The target was a metal-binding protein from Cyanophyceae, possibly a single domain of it.

Target sequence: MSKHILFICKSCNAKSEQEHTSDPSDGTKLLNQLQILHQTWPHQADLEIREVGCLWTCSSPCAVAFSAPDKATYLFTQVPATESAKALLKFGEHYLASNDGTIPWKHFPEALQSASIAKIPSV

Starting nanobody, numbered sequentially along the chain: DVQLQESGGGLVQAGGSLRLSCAASGSIDDLLSIGWWRQAPGKEREFVARIYGLSNIRLADSVKGRFTISIDSAENTLALQMNRLKPEDTAVYYCFATDDDYYWGQGTQVTVSS

Every structure and every effect on binding described here was predicted by computer, and none was measured.

The first step paired L32T in the binder's CDR1 with G53I in its CDR2. Leu32 had rested against the target's helical His94, while Gly53 only grazed the target's Ala97. The prediction read as a probable loss in affinity, so the starting design remained the current lead. The variant could not be docked with confidence. Threonine offers less nonpolar surface and isoleucine may crowd a space that suited glycine, but neither edit could be blamed alone.

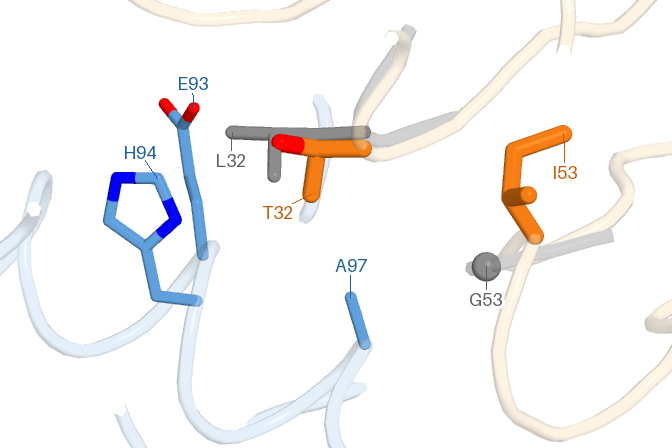
L32T and G53I near the target's Glu93, His94 and Ala97, with old side chains gray, new ones orange and target residues blue. The close-ups each come from a single predicted structure, whose polar contacts are dashed; the discussion ignores those that don't recur across predictions.

Y102I changed a CDR3 tyrosine that hydrogen-bonded to the target's Trp41 and Glu93 and lay against its Pro42. The edit was predicted to make the nanobody bind worse, and it was dropped. No reliable binding geometry emerged. Isoleucine has neither a flat ring to lay on proline nor a polar group for hydrogen bonding, which probably explained the loss.

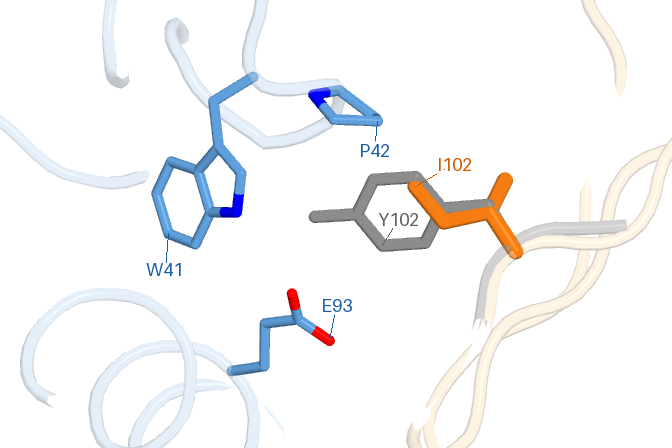
Y102I, laid onto the earlier design's pose, with the target's Trp41, Pro42 and Glu93.

F96Y added a hydroxyl to the binder's Phe96, a CDR3 residue that sat against the target's loop residue Pro42. With it in place, modelled binding was weaker than for the current lead. The variant's placement was uncertain, but the hydroxyl may have lacked room or a partner. Burying a polar group costs energy unless a new hydrogen bond replaces those it made with water.

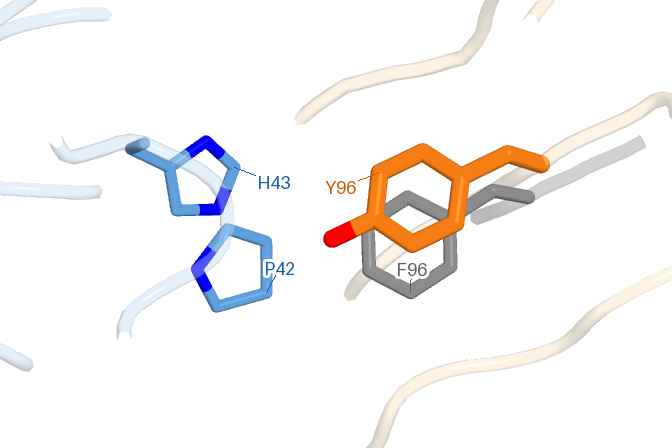
F96Y beside the target's Pro42 and His43.

F96V exchanged the same ring on the target's Pro42 for a small, branched side chain. The predicted outlook for binding was negative, and Phe96 stayed. Again there was no dependable pose. Valine is nonpolar but probably too short to cover the proline. Together with the tyrosine result, this suggested a need for both the size and the nonpolar character of phenylalanine.

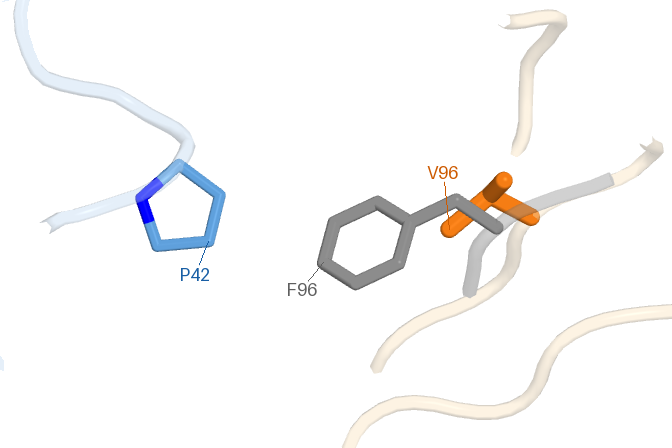
F96V beside the target's Pro42.

L32Q put a polar amide where the binder's leucine had touched the target's His94. Computed binding after this edit was reduced, and the leucine was kept. The model did not settle on an interface. Since Gly53 was untouched this time, the loss belonged to position 32, where a nonpolar side chain seemed to suit the helix surface better.

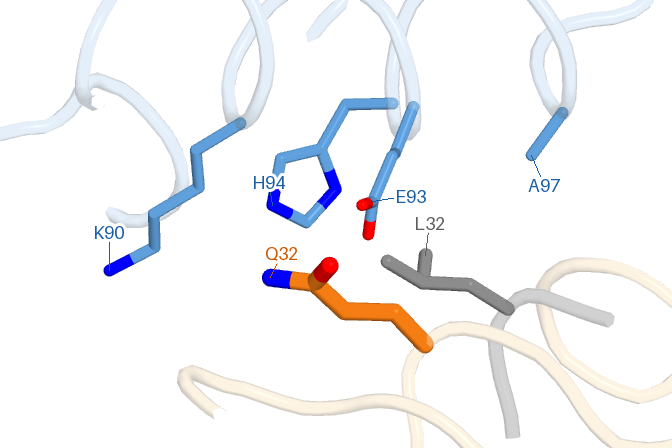
L32Q with the target's Lys90, Glu93, His94 and Ala97.

T98Y enlarged a CDR3 threonine of the binder that only brushed the target's His43 and Glu93. The prediction pointed to a probable loss in affinity, and the current lead stood. No convincing complex formed. A light contact does not always mean spare room, and tyrosine may have been too large to fit between the target's loop and helix.

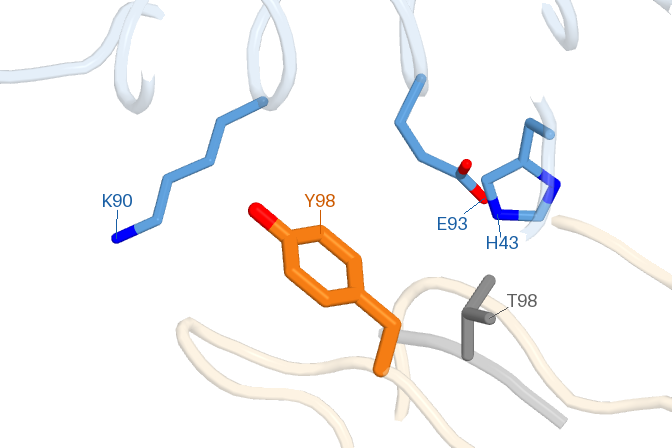
T98Y among the target's His43, Lys90 and Glu93.

Y52R replaced a CDR2 tyrosine that hydrogen-bonded to the target's His43 and Asp46 and also pressed against those residues, Leu96 and Ala97. The edit was expected to make the nanobody bind worse, and it was discarded. Its contacts could not be established. Arginine could in principle pair with Asp46, but a flexible, charged chain was probably a poor substitute for a ring serving polar and nonpolar neighbours at once.

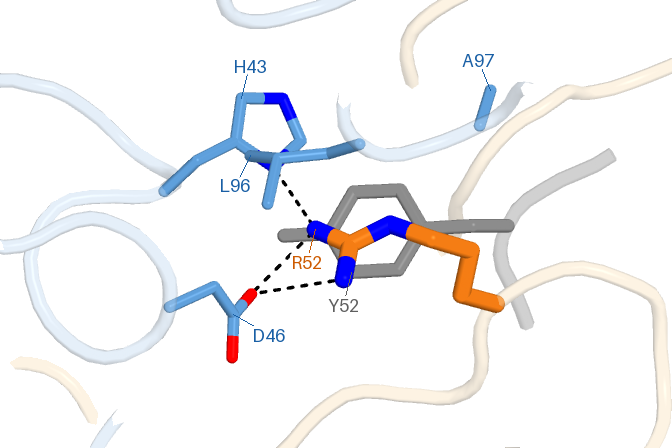
Y52R with the target's His43, Asp46, Leu96 and Ala97.

R50D reversed a charge in the binder's CDR2. Arg50 had formed a salt bridge with the target's Asp46, hydrogen-bonded to the backbone of Pro42 and leaned on His43. With aspartate in place, predicted binding was weaker than for the current lead, so the edit was rejected. The pose was unreliable, though repulsion from Asp46 was a plausible cause. A charge reversal cannot show whether the original charge was needed, because it introduces a penalty of its own.

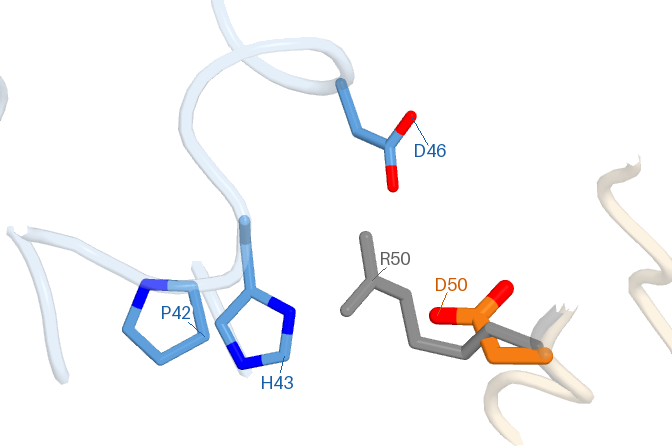
R50D, laid onto the earlier design's pose, with the target's Pro42, His43 and Asp46.

S33K lengthened a CDR1 serine of the binder that lay just within reach of the target's His43. Its computed outlook for binding was negative, and the serine remained. The variant found no well-defined position on the target. A long, charged lysine may have crowded the His43 loop with no acidic partner to compensate.

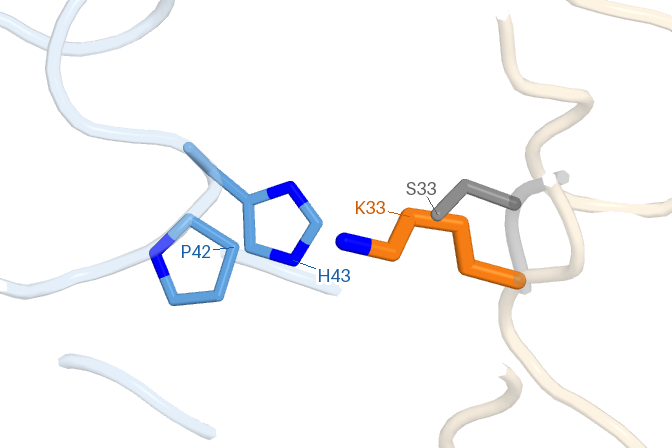
S33K near the target's Pro42 and His43.

T98H placed an imidazole ring where the binder's threonine had skimmed the target's His43 and Glu93. Binding after the edit was predicted to be reduced, and it was not kept. The docking was again uncertain. Histidine is smaller than tyrosine and can hydrogen-bond to glutamate, yet it too may have exceeded the available space.

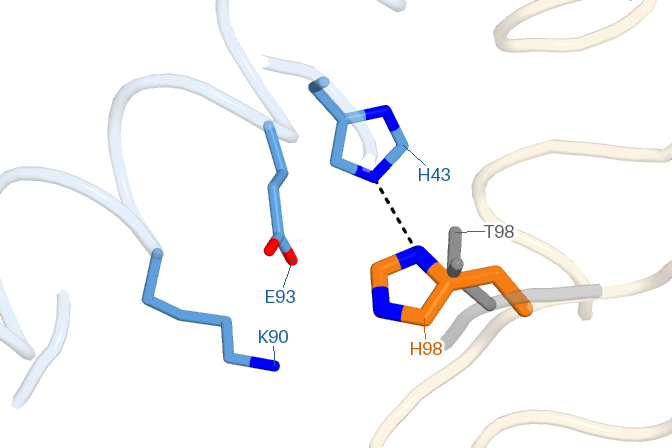
T98H among the target's His43, Lys90 and Glu93.

The next step combined R50S and Y52R in CDR2. The binder's Arg50 had engaged the target's Pro42, His43 and Asp46, and its Tyr52 had spanned His43, Asp46, Leu96 and Ala97. The modelled result was a probable loss in affinity, leaving the current lead unchanged. No trustworthy interface appeared. Moving the positive charge along the loop had not rescued Y52R, and because that edit was unfavorable alone, the pair said little about serine at position 50.

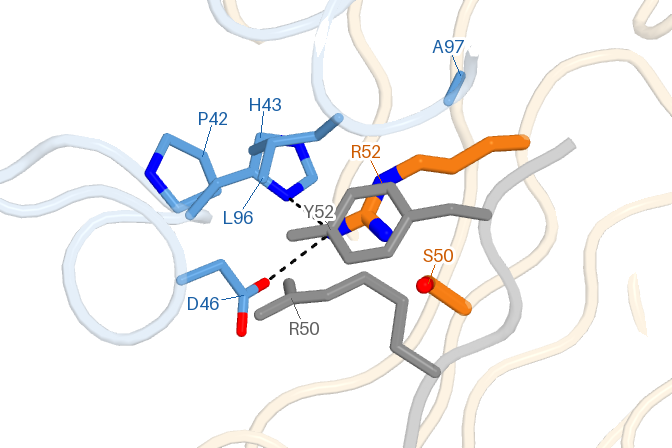
R50S and Y52R with the target's Pro42, His43, Asp46, Leu96 and Ala97.

Y102H gave the binder a smaller ring in place of the tyrosine that rested on the target's Pro42 and hydrogen-bonded to Trp41 and Glu93. The nanobody was predicted to bind about as well as before, and the current lead kept its tyrosine. His102 lost the bond to Trp41 but held the one to Glu93, and it lay against both Pro42 and Glu93. Elsewhere, the binder's Leu32 gained contact with the target's Glu93 and Ala97. Unlike isoleucine, histidine preserved a flat ring with a polar edge, apparently the features that mattered here.

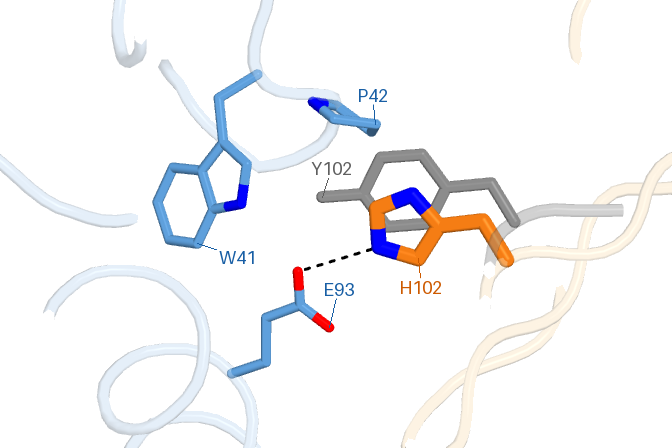
Y102H with the target's Trp41, Pro42 and Glu93.

T98L introduced a nonpolar side chain at the binder's threonine, which made only glancing contact with the target's His43 and Glu93. With leucine in place, computed binding was weaker than for the current lead, and Thr98 stayed. The model could not place this variant securely. Tyrosine, histidine and leucine differ in chemistry but all exceed threonine in size, making limited room the simplest inference.

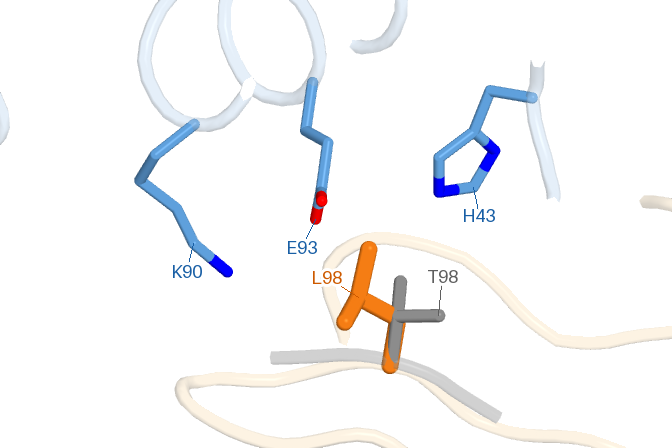
T98L, laid onto the earlier design's pose, with the target's His43, Lys90 and Glu93.

D100E and Y102R came together in CDR3. The binder's Asp100 had made a backbone hydrogen bond to the target's Lys90, while Tyr102 had engaged Trp41, Pro42 and Glu93. The predicted outlook for binding was negative, and both edits were dropped. No clear binding mode resulted. Losing the ring at position 102 would fit the earlier results there, but the longer acid at position 100 could also have contributed.

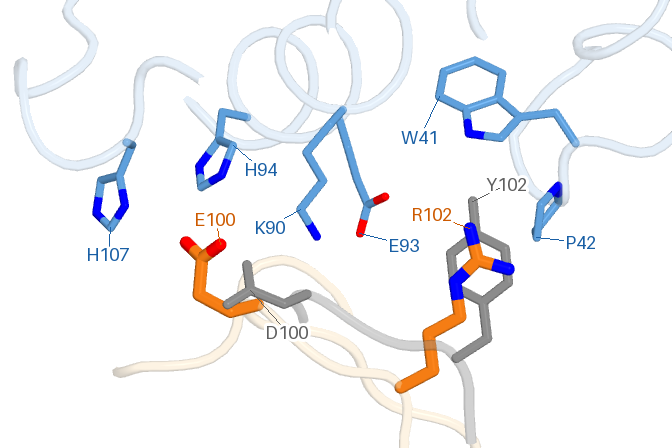
D100E and Y102R with the target's Trp41, Pro42, Lys90, Glu93, His94 and His107.

L32I moved the branch point of the CDR1 side chain that lay on the target's His94. Predicted binding after the edit was improved, and this variant became the current lead. Ile32 kept the His94 contact and also rested against the target's Glu93. Isoleucine retains the nonpolar bulk that threonine and glutamine gave up, and its shape probably fitted this turn of the helix better than leucine's.

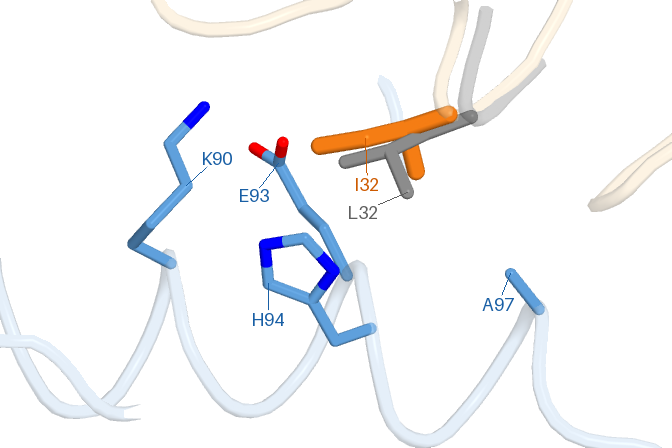
L32I with the target's Lys90, Glu93, His94 and Ala97.

R50L and D100S were then made together on the Ile32 design. In that model the binder's Arg50 formed a salt bridge with the target's Asp46, and Asp100 only grazed Lys90. The prediction indicated a large gain in affinity, and both edits entered the current lead. Leu50 merely brushed His43 and Asp46, and Ser100 likewise skimmed Lys90. Elsewhere, the binder's Phe96 now pressed against the target's His43, and Thr98 hydrogen-bonded to it. The salt bridge was evidently dispensable. A shorter, neutral residue at position 50 may have let CDR3 close around His43 without the repulsion expected from aspartate, though this step alone could not divide the credit.

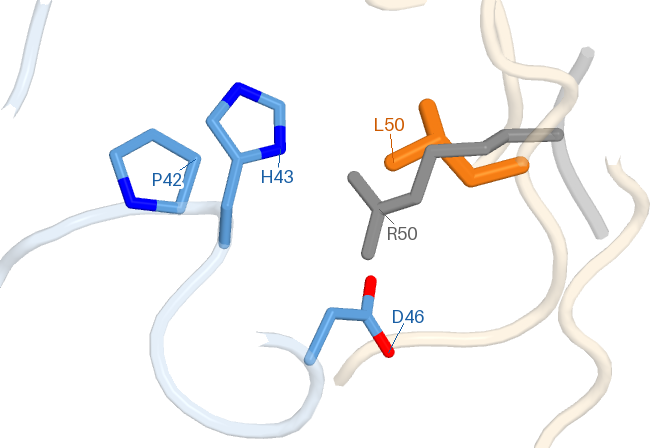
R50L with the target's Pro42, His43 and Asp46.

S100D restored the original aspartate in CDR3, where serine had made only faint contact with the target's Lys90. The edit was predicted to make the nanobody bind better, and it was carried forward. Asp100 touched Lys90 just as lightly, so the contacts did not explain the gain, although longer-range attraction between opposite charges was possible. The reversion also isolated R50L as the source of the previous step's advance, since the design did better still without Ser100.

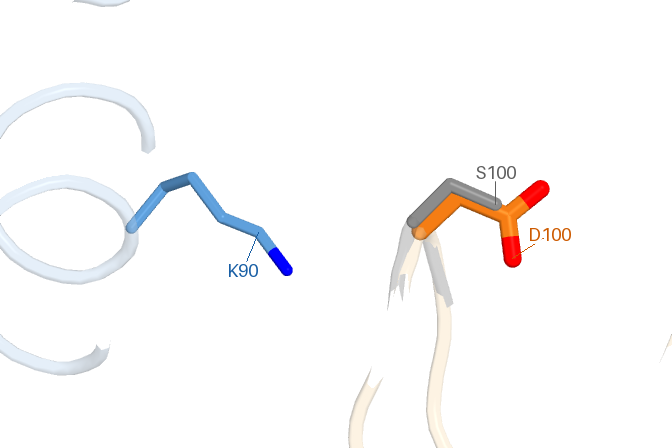
S100D beside the target's Lys90.

This design was the best overall. It differed from the start only by L32I and R50L and was predicted to bind far better, with moderate confidence in the modelled interface.

Final sequence: DVQLQESGGGLVQAGGSLRLSCAASGSIDDLISIGWWRQAPGKEREFVALIYGLSNIRLADSVKGRFTISIDSAENTLALQMNRLKPEDTAVYYCFATDDDYYWGQGTQVTVSS

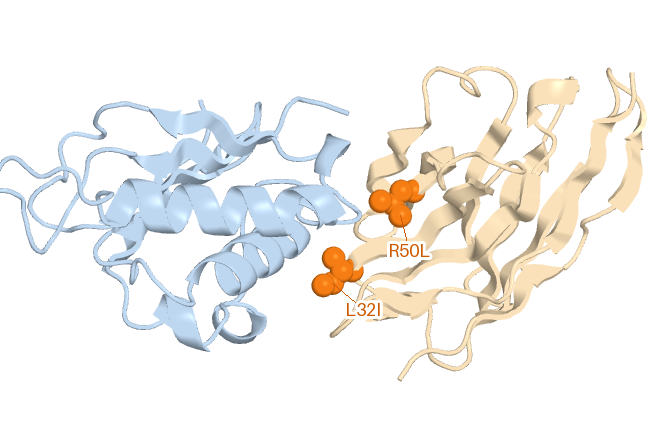
The whole final complex, with the target pale blue, the binder pale orange and the side chains that differ from the start as orange spheres.

For this target, the predictions favored a binder that wrapped the Trp41 to His43 loop in aromatic rings. The binder's framework Trp37, Phe96 and Tyr102 all lay on the target's Pro42. Position 96 did best as phenylalanine, while position 102 called for a ring able to hydrogen-bond to Glu93, either tyrosine or histidine. Compact Thr98 supplied a hydrogen bond to His43, and Tyr52 linked the target's His43 and Asp46 with its Met1, Leu96 and Ala97.

Along the neighbouring helix, the predictions favored nonpolar isoleucine at binder position 32, against the target's Glu93 and His94. The binder's Asp99 bonded through its backbone to the target's Lys90, and nearby position 100 preferred aspartate to serine. Position 50 did best as neutral leucine, leaving the binder's Arg58 to form the salt bridge with Asp46. The binder's Ser55 and Asn56 added hydrogen bonds to the target's Asn99 and the backbone of Leu96, though these residues, like Trp37, Arg58 and Asp99, were never varied.

The predictions argued against an acid at binder position 50, glutamine at 32, lysine at 33, larger side chains at 98, an added hydroxyl at 96, and giving up the rings at 52, 96 or 102.